Q: The target is a bacterial DUF488 domain-containing protein, and the binder is an 85-residue minibinder.

Target sequence: MKTSYYFSNRIREHGLNLVAVSNSYPRHLPWLKEARQYRKLCPGWSLVKGYKKHNISWPNYLEIYHEDILDKLDPETVYSDLGDNAIILCWEKPGKLCHRRLIADWLYDHLRIRVNEL

Starting design: NSLSNLIELIELLRSKGKEEHAQEILNFQKYNLGMVSIEDLEAAVGKSDEETDQIAFDAALFLKNYFPEEEFDPEILAAIEKVLQ

Structure prediction before any mutation:
Amino acid sequence: MKTSYYFSNRIREHGLNLVAVSNSYPRHLPWLKEARQYRKLCPGWSLVKGYKKHNISWPNYLEIYHEDILDKLDPETVYSDLGDNAIILCWEKPGKLCHRRLIADWLYDHLRIRVNEL
Amino acid sequence: NSLSNLIELIELLRSKGKEEHAQEILNFQKYNLGMVSIEDLEAAVGKSDEETDQIAFDAALFLKNYFPEEEFDPEILAAIEKVLQ
């Protein structure tokens, strides 16, 4: 299992199980046509907008994402739903703050599964 | 709202002859909302919900990532950022 973003050159070569965790994504692009959306991990719009408008700090985004999303989910069920070969995708380039890395940390904390950025 | 700002961005792109850029925004809207034309988007502005607003925001993110930054003059960049506010 890995994390990446929609415009990575590497997902075009490895993209057997691409999983979008944003509420929309460029699903018409050739390398994303077989991608699927996993809505249970998608952040709410008010959280995304609050963070973008600087009304919510990153530490507060993290707390809210855990409270609203991760704390309500069973990590083993999510791992089974995604599959071990999944590449979890969102919009932000590597090194930018993104909820895909919160998902990765959560899977490690509960299941000891290392989910590296591709 | 982000949808009305997206429509302004599409109109600006077309006014500058950036038809491919405008079409890729419409492709994004088509595959995420089923809205095929700028007229469909205009009809939706008064009925806009959170999902429609989020998809309009994401359309601007898509445009910004899909095309090289060199293809955006300062006026286009400002219109993109207006959608992203």
């Amino acid at each position: 299992m890995k994390t990446s973003y929609y415009f990575s050159n590497r997902i075009r070569e490895h993209g057997l199980n691409l999983v979008a965790v944003s509420n929309s994504y460029p699903r018409h692009l050739p390398w994303l046509k077989e991608a699927r959306q996993y809505r249970k991990l998608c952040p709410g719009w008010s959280l995304v907008k609050g963070y973008k408008k600087h009304n919510i700090s990153w530490p507060n985004y993290l707390e809210i994402y855990h409270e609203d999303i991760l704390d309500k989910l069973d990590p083993e069920t999510v791992y089974s739903d995604l599959g071990d070969n999944a590449i979890i995708l969102c919009w932000e380039k590597p090194g930018k703050l993104c909820h895909r890395r919160l998902i990765a940390d959560w899977l490690y904390d509960h299941l000891r599964i290392r989910v590296n950025e591709l | 709202n982000s949808l009305s700002n997206l429509i302004e961005l599409i109109e600006l792109l077309r006014s500058k002859g950036k038809e491919e850029h405008a079409q890729e925004i419409l492709n994004f809207q088509k595959y995420n909302l089923g809205m095929v034309s700028i007229e469909d988007l205009e009809a939706a502005v008064g009925k806009s919900d959170e999902e429609t607003d989020q998809i309009a925001f994401d359309a601007a993110l898509f445009l910004k990532n899909y095309f090289p930054e060199e293809e955006f003059d300062p006026e286009i960049l400002a219109a993109i950022e207006k959608v992203l506010q």

How does this design sit on the target?

A: The structures and binding effects here are all model predictions, so experiments might show something different. On the binder's helix 2, Glu24, Asn27, Phe28, Tyr31 and Asn32 meet the target loop running from Ser24 to His28. The binder's helix 4 stretches from the target's Trp45 and Lys52, past Trp91, to Phe7 and Leu29.

Q: Rate valine in place of the binder's Ile55 as positive, negative or null for affinity.

A: Positive, most likely. Either side chain on helix 4 only grazes the target's Ser24, so the local contacts don't explain the gain. Elsewhere, binder Asn32 gains a hydrogen bond to target Arg27, while it and neighbouring Tyr31 stop packing against that arginine. This mutant becomes the current lead.

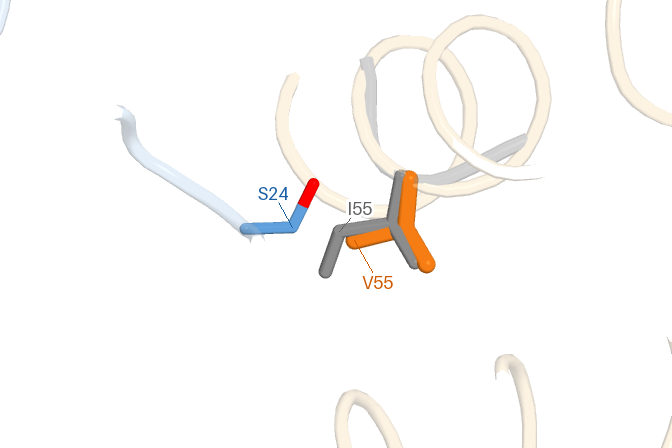
Valine (orange) in place of Ile55 (gray), with the target's Ser24 in blue. Only one of the repeated predictions is pictured each time, with dashes for its possible hydrogen bonds; only those that persist from model to model count as bonds in the text.

Q: Suppose serine were present in place of Phe28. Would this be a poorer binder?

A: Yes, a far poorer one is predicted. Phe28 reaches from helix 2 to the target's Ser24, Tyr25, Pro26 and Trp91, and a small polar side chain probably cannot fill that largely hydrophobic patch. The mutant has no reliably modelled placement, so its contacts are unknown.

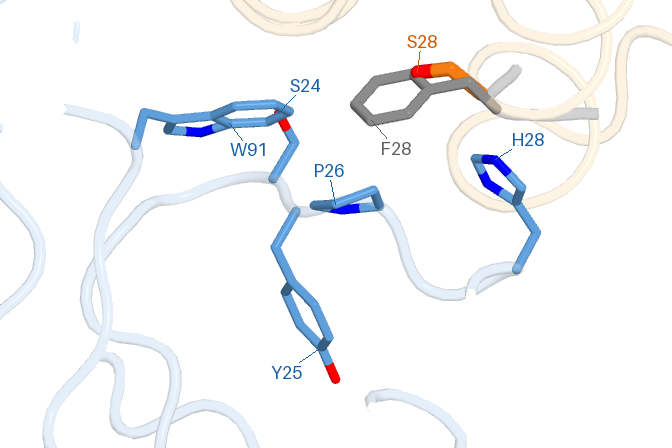
Serine in place of Phe28, with target Ser24, Tyr25, Pro26, His28 and Trp91.

Q: Can I order tryptophan in place of Asn65 without worrying about losing binding?

A: No, binding likely drops sharply. Asn65 on helix 4 rests against target Phe7. Tryptophan keeps that contact and reaches target Lys93, but binder Tyr66 comes off Phe7. The bulky ring may crowd its neighbour.

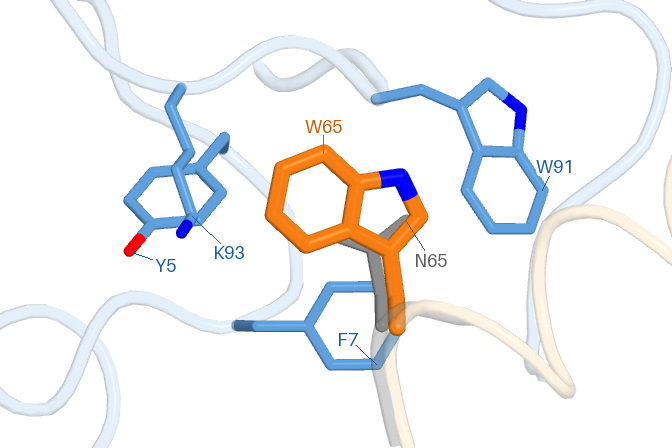
Tryptophan in place of Asn65, with target Tyr5, Phe7, Trp91 and Lys93.

Q: What would you expect from tyrosine in place of Leu61?

A: Expect roughly unchanged binding. Both residues lie on target Trp91 from helix 4, and tyrosine adds a hydrogen bond to target Glu92. That bond may only repay the cost of taking polar groups out of water. The current lead keeps leucine.

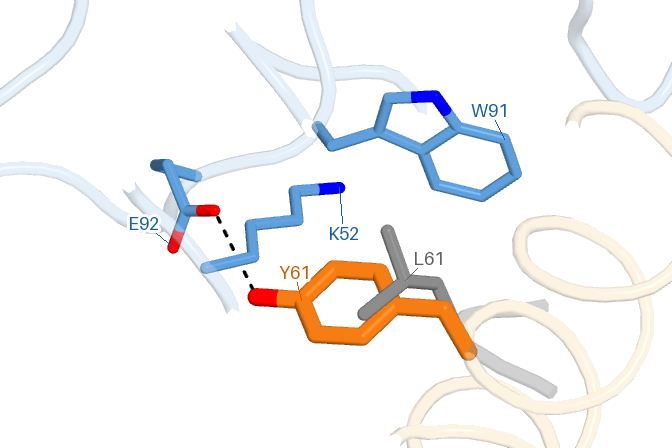
Tyrosine in place of Leu61, with target Lys52, Trp91 and Glu92.

Q: Does glutamate in place of Phe57 make the binder stickier?

A: No, it is predicted to be about equally sticky. This helix 4 position trades packing against target Trp45 and Lys52 for salt bridges to Lys52 and Lys53. Binder Asp58 also pairs with Lys52, and binder Glu51 meets Trp45. However, the binder's Asn32 and Gln54 lose their hydrogen bonds to target Arg27 and Asn23, and its Phe28 leaves target Ser24. Gains and losses seem to cancel, and phenylalanine stays.

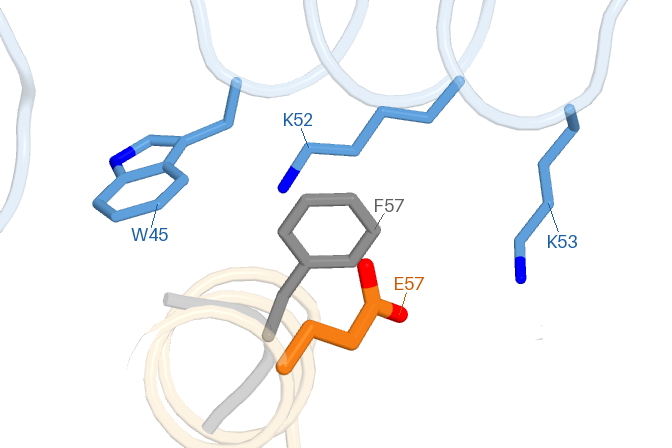
Glutamate in place of Phe57, with target Trp45, Lys52 and Lys53.

Q: How would you rate glutamate in place of Asp40 for affinity?

A: Null, most likely. Neither acid makes lasting contact with the target from this spot on helix 3, and the charge is the same.

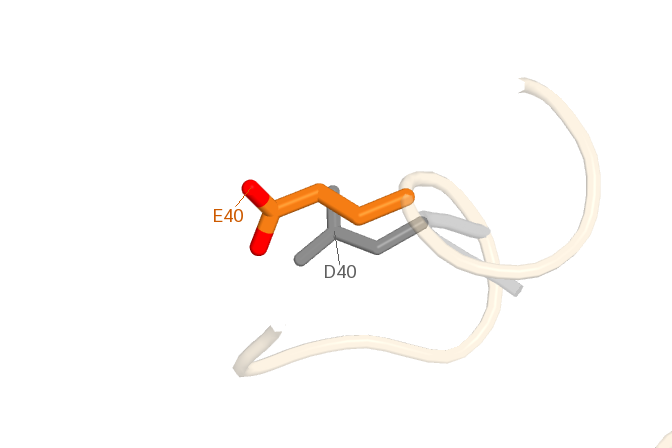
Glutamate in place of Asp40, with no target residue near enough to draw.

Q: Suppose lysine stood in place of Ala43. Would binding be poorer?

A: No, it should be about as good as before. This is also on helix 3, and even the long, charged lysine finds no stable partner on the target.

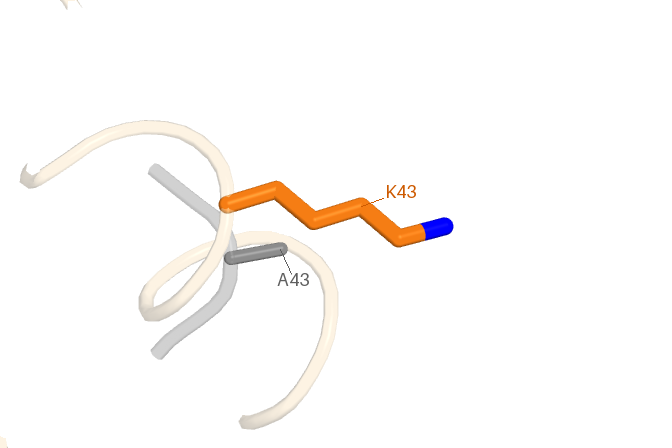
Lysine in place of Ala43, with no target residue close enough to show.

Q: Can I safely order aspartate in place of Asn32?

A: No, binding likely falls a long way. Asn32 on helix 2 sits against target Ser24 and hydrogen bonds to Arg27 and the backbone of Tyr25. Aspartate exchanges these for a salt bridge to Arg27, while binder Phe28 and Tyr31 gain packing with target His28 and Arg27. Aspartate lacks the amide's hydrogen bond donor, which the target backbone probably needs.

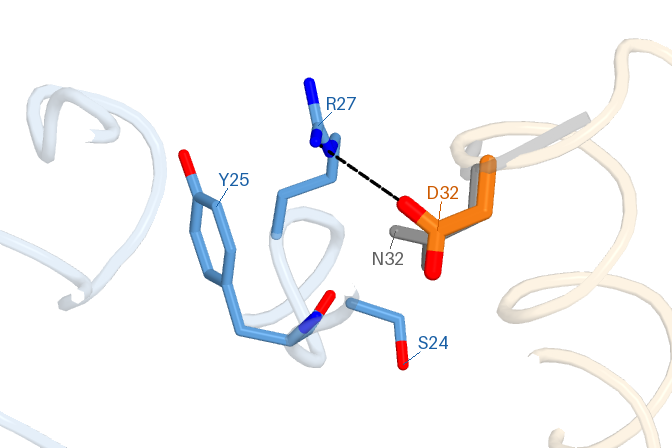
Aspartate in place of Asn32, with target Ser24, Tyr25 and Arg27.

Q: What would you expect with lysine in place of Gln85?

A: Expect much the same binding. The binder's last residue makes a backbone hydrogen bond to target Lys53, whereas lysine there only brushes it. Chain ends are often mobile, so that bond may be worth little.

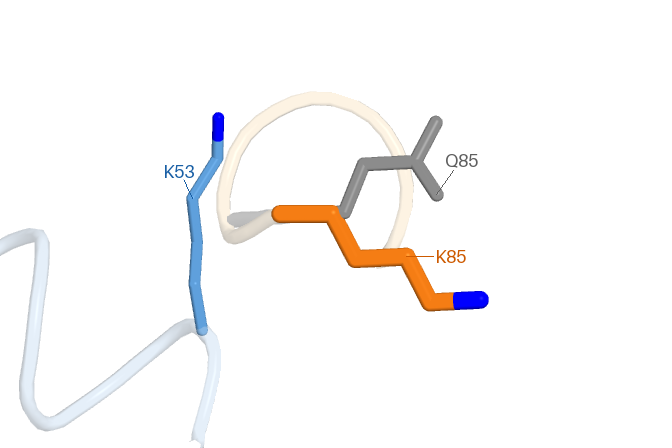
Lysine in place of Gln85, with target Lys53.

Q: Does phenylalanine in place of Glu24 make the binder stickier?

A: No, far less sticky by prediction. Glu24 on helix 2 hydrogen bonds to target His28, which a phenyl ring cannot do in the same way. The lost bond or the added bulk could be responsible, but the mutant's modelled position is too uncertain to tell.

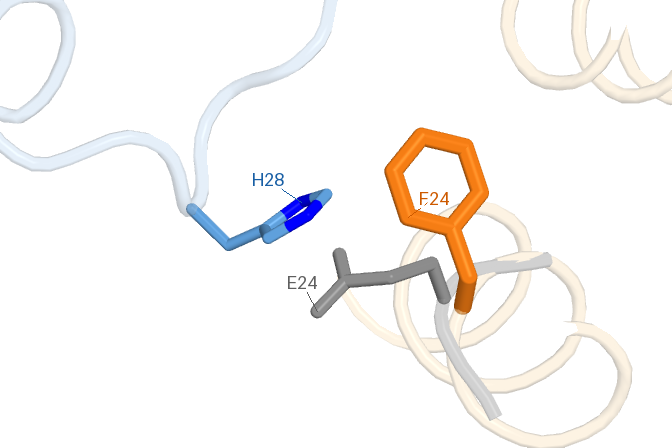
Phenylalanine in place of Glu24, with target His28.

Q: Is methionine in place of Gln54 positive, negative or null for affinity?

A: Positive, most likely. Gln54 on helix 4 touches target Asn23 and Trp45 and hydrogen bonds to Asn23. Methionine gives up Asn23 and lies against target Trp45 and Lys49, while binder Glu50 gains a hydrogen bond to target Ser46. A flexible nonpolar chain plausibly suits the indole ring and the lysine's hydrocarbon stem. Met54 joins Val55 in the current lead.

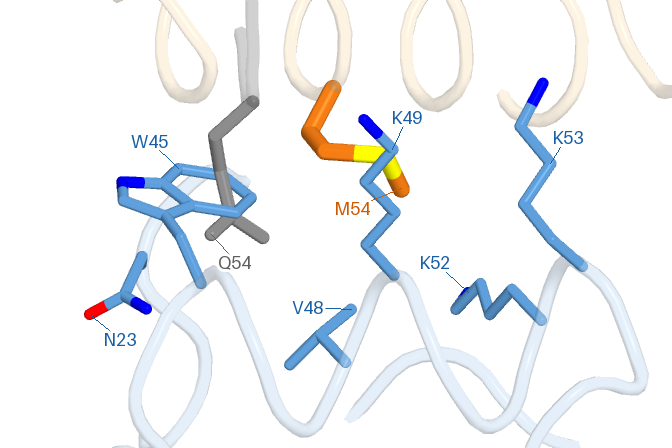
Methionine in place of Gln54, with target residues including Asn23, Trp45 and Lys49.

Q: Suppose leucine were in place of Glu51. Would that make a poorer binder?

A: Yes, probably a poorer one. In the current lead, Glu51 on helix 4 leans on target Trp45. Leucine holds no steady contact, and the bond from binder Glu50 to target Ser46 goes too. A nearby tryptophan does not guarantee that a hydrophobic replacement will pack.

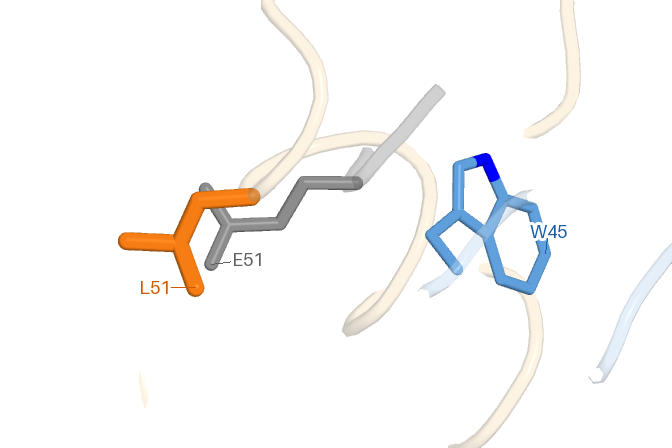
Leucine in place of Glu51, with target Trp45.

Q: Can I order serine in place of Glu51 without losing binding?

A: No, binding likely drops. The same contacts with target Trp45 and Ser46 disappear, although binder Phe28 picks up target His28. Since a nonpolar and a small polar residue both fall short, glutamate's reach or charge may help seat this end of the helix.

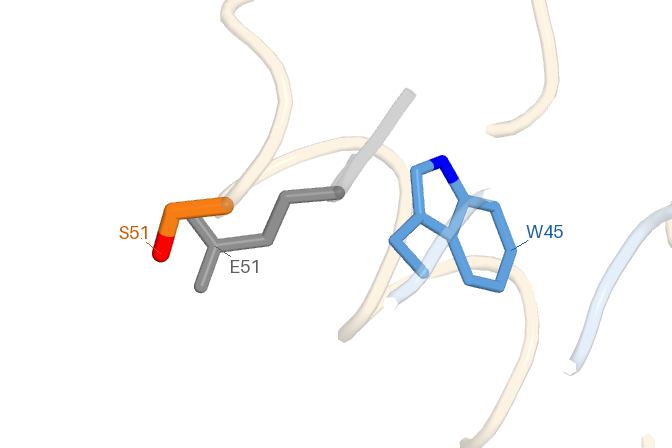
Serine in place of Glu51, with target Trp45.

Q: What should I expect from asparagine in place of Tyr66?

A: Expect little change in binding. Tyr66 on helix 4 covers target Phe7, Leu29 and Trp31, while asparagine retains only Phe7. The ring's other contacts appear dispensable, though the current lead keeps tyrosine.

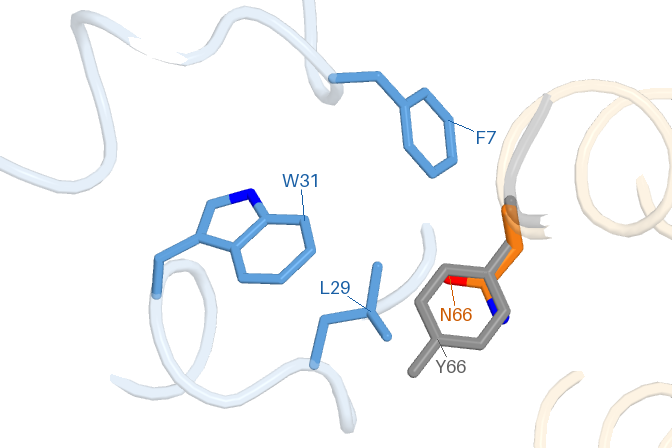
Asparagine in place of Tyr66, with target Phe7, Leu29 and Trp31.

Q: Is the binder stickier with glutamine in place of Glu50?

A: No, it should be about equally sticky. On helix 4, glutamine still packs against target Trp45 and Ser46 and hydrogen bonds to Ser46, but loses the bond to that serine's backbone and the contact with target Lys49. The negative charge seems unnecessary here.

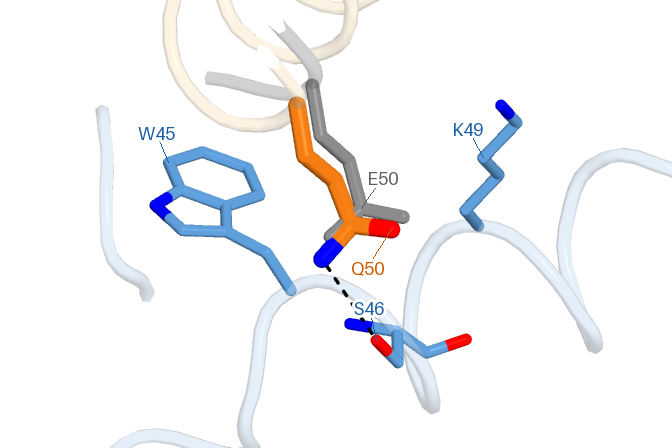
Glutamine in place of Glu50, with target Trp45, Ser46 and Lys49.

Q: Rate glycine in place of Phe62 for affinity.

A: Null, most likely. Phe62 on helix 4 nestles among target Phe7, Pro26, His28, Leu29 and Trp91, while glycine scarcely reaches Phe7 and Trp91. Binder Glu24 and Phe28 gain packing against His28, which may compensate in part, but the contacts don't really explain why so large a loss is tolerated. Phenylalanine stays.

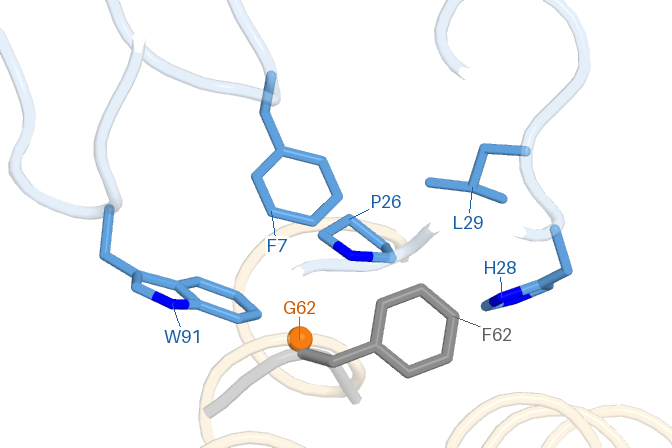
Glycine in place of Phe62, with target Phe7, Pro26, His28, Leu29 and Trp91.

Q: Suppose arginine were in place of Asn27. Would the binder be poorer?

A: No, it is predicted to be about as good. Both side chains rest on target His28 from helix 2, and the added charge finds no new partner.

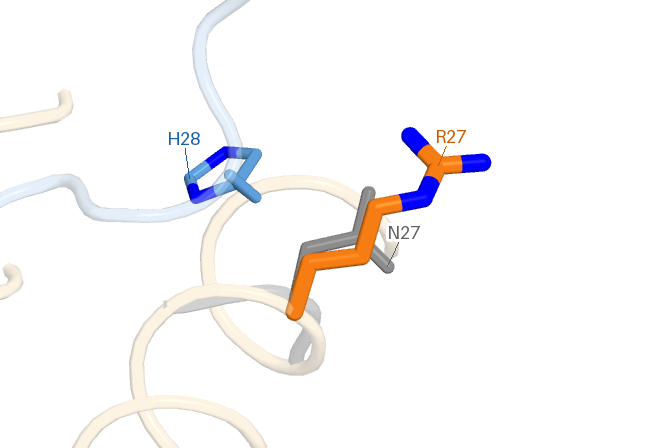
Arginine in place of Asn27, with target His28.

Q: Can I order serine in place of Ala78 without worry?

A: Yes, binding should hold steady. This position is on helix 5, where neither residue keeps contact with the target.

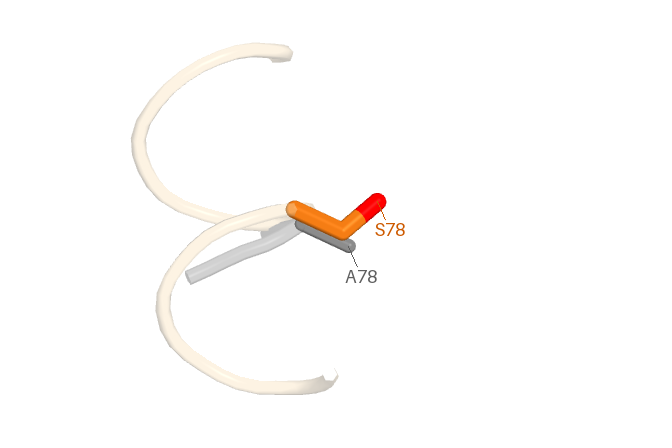
Serine in place of Ala78, with no target residue near enough to appear.

Q: Which design comes out best overall?

A: The one with valine in place of Ile55 and methionine in place of Gln54. It is predicted to bind far better than the start, with a confidently modelled interface in which both new residues touch target Trp45.

Final design: NSLSNLIELIELLRSKGKEEHAQEILNFQKYNLGMVSIEDLEAAVGKSDEETDMVAFDAALFLKNYFPEEEFDPEILAAIEKVLQ

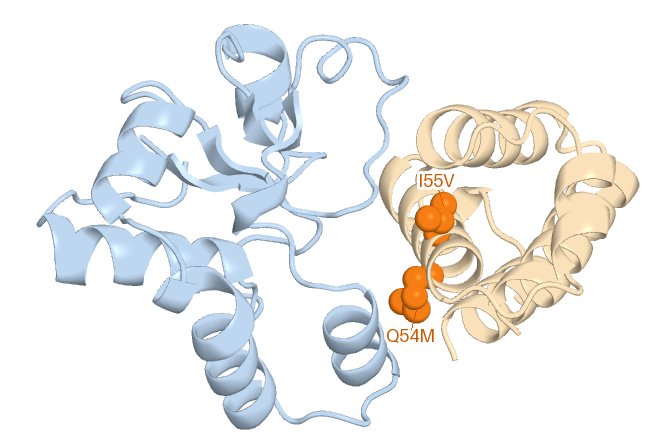
The whole final complex, with the target pale blue, the binder pale orange, and the binder's Met54 and Val55 side chains as orange spheres.

Q: So what does this target want from a binder?

A: On binder helix 2, the predictions favor an aromatic ring at position 28 against target Tyr25, Pro26 and Trp91, a neutral amide at 32 for the Tyr25 backbone, and a hydrogen bonding glutamate at 24 for target His28. On helix 4, they favor surrounding target Trp45 with nonpolar Met54 and Val55, glutamate at 51, and glutamate or glutamine at 50 to bond with target Ser46. Binder Asp58 bonds to target Ser24 and Lys52, though no mutant tests its importance.

Binder positions 27, 57, 61, 62, 66 and 85 touch the target yet each tolerates the one replacement tried, as do 40, 43 and 78 outside the interface. The predictions argue against serine at 28, aspartate at 32, leucine or serine at 51, and bulky aromatics such as phenylalanine at 24 or tryptophan at 65.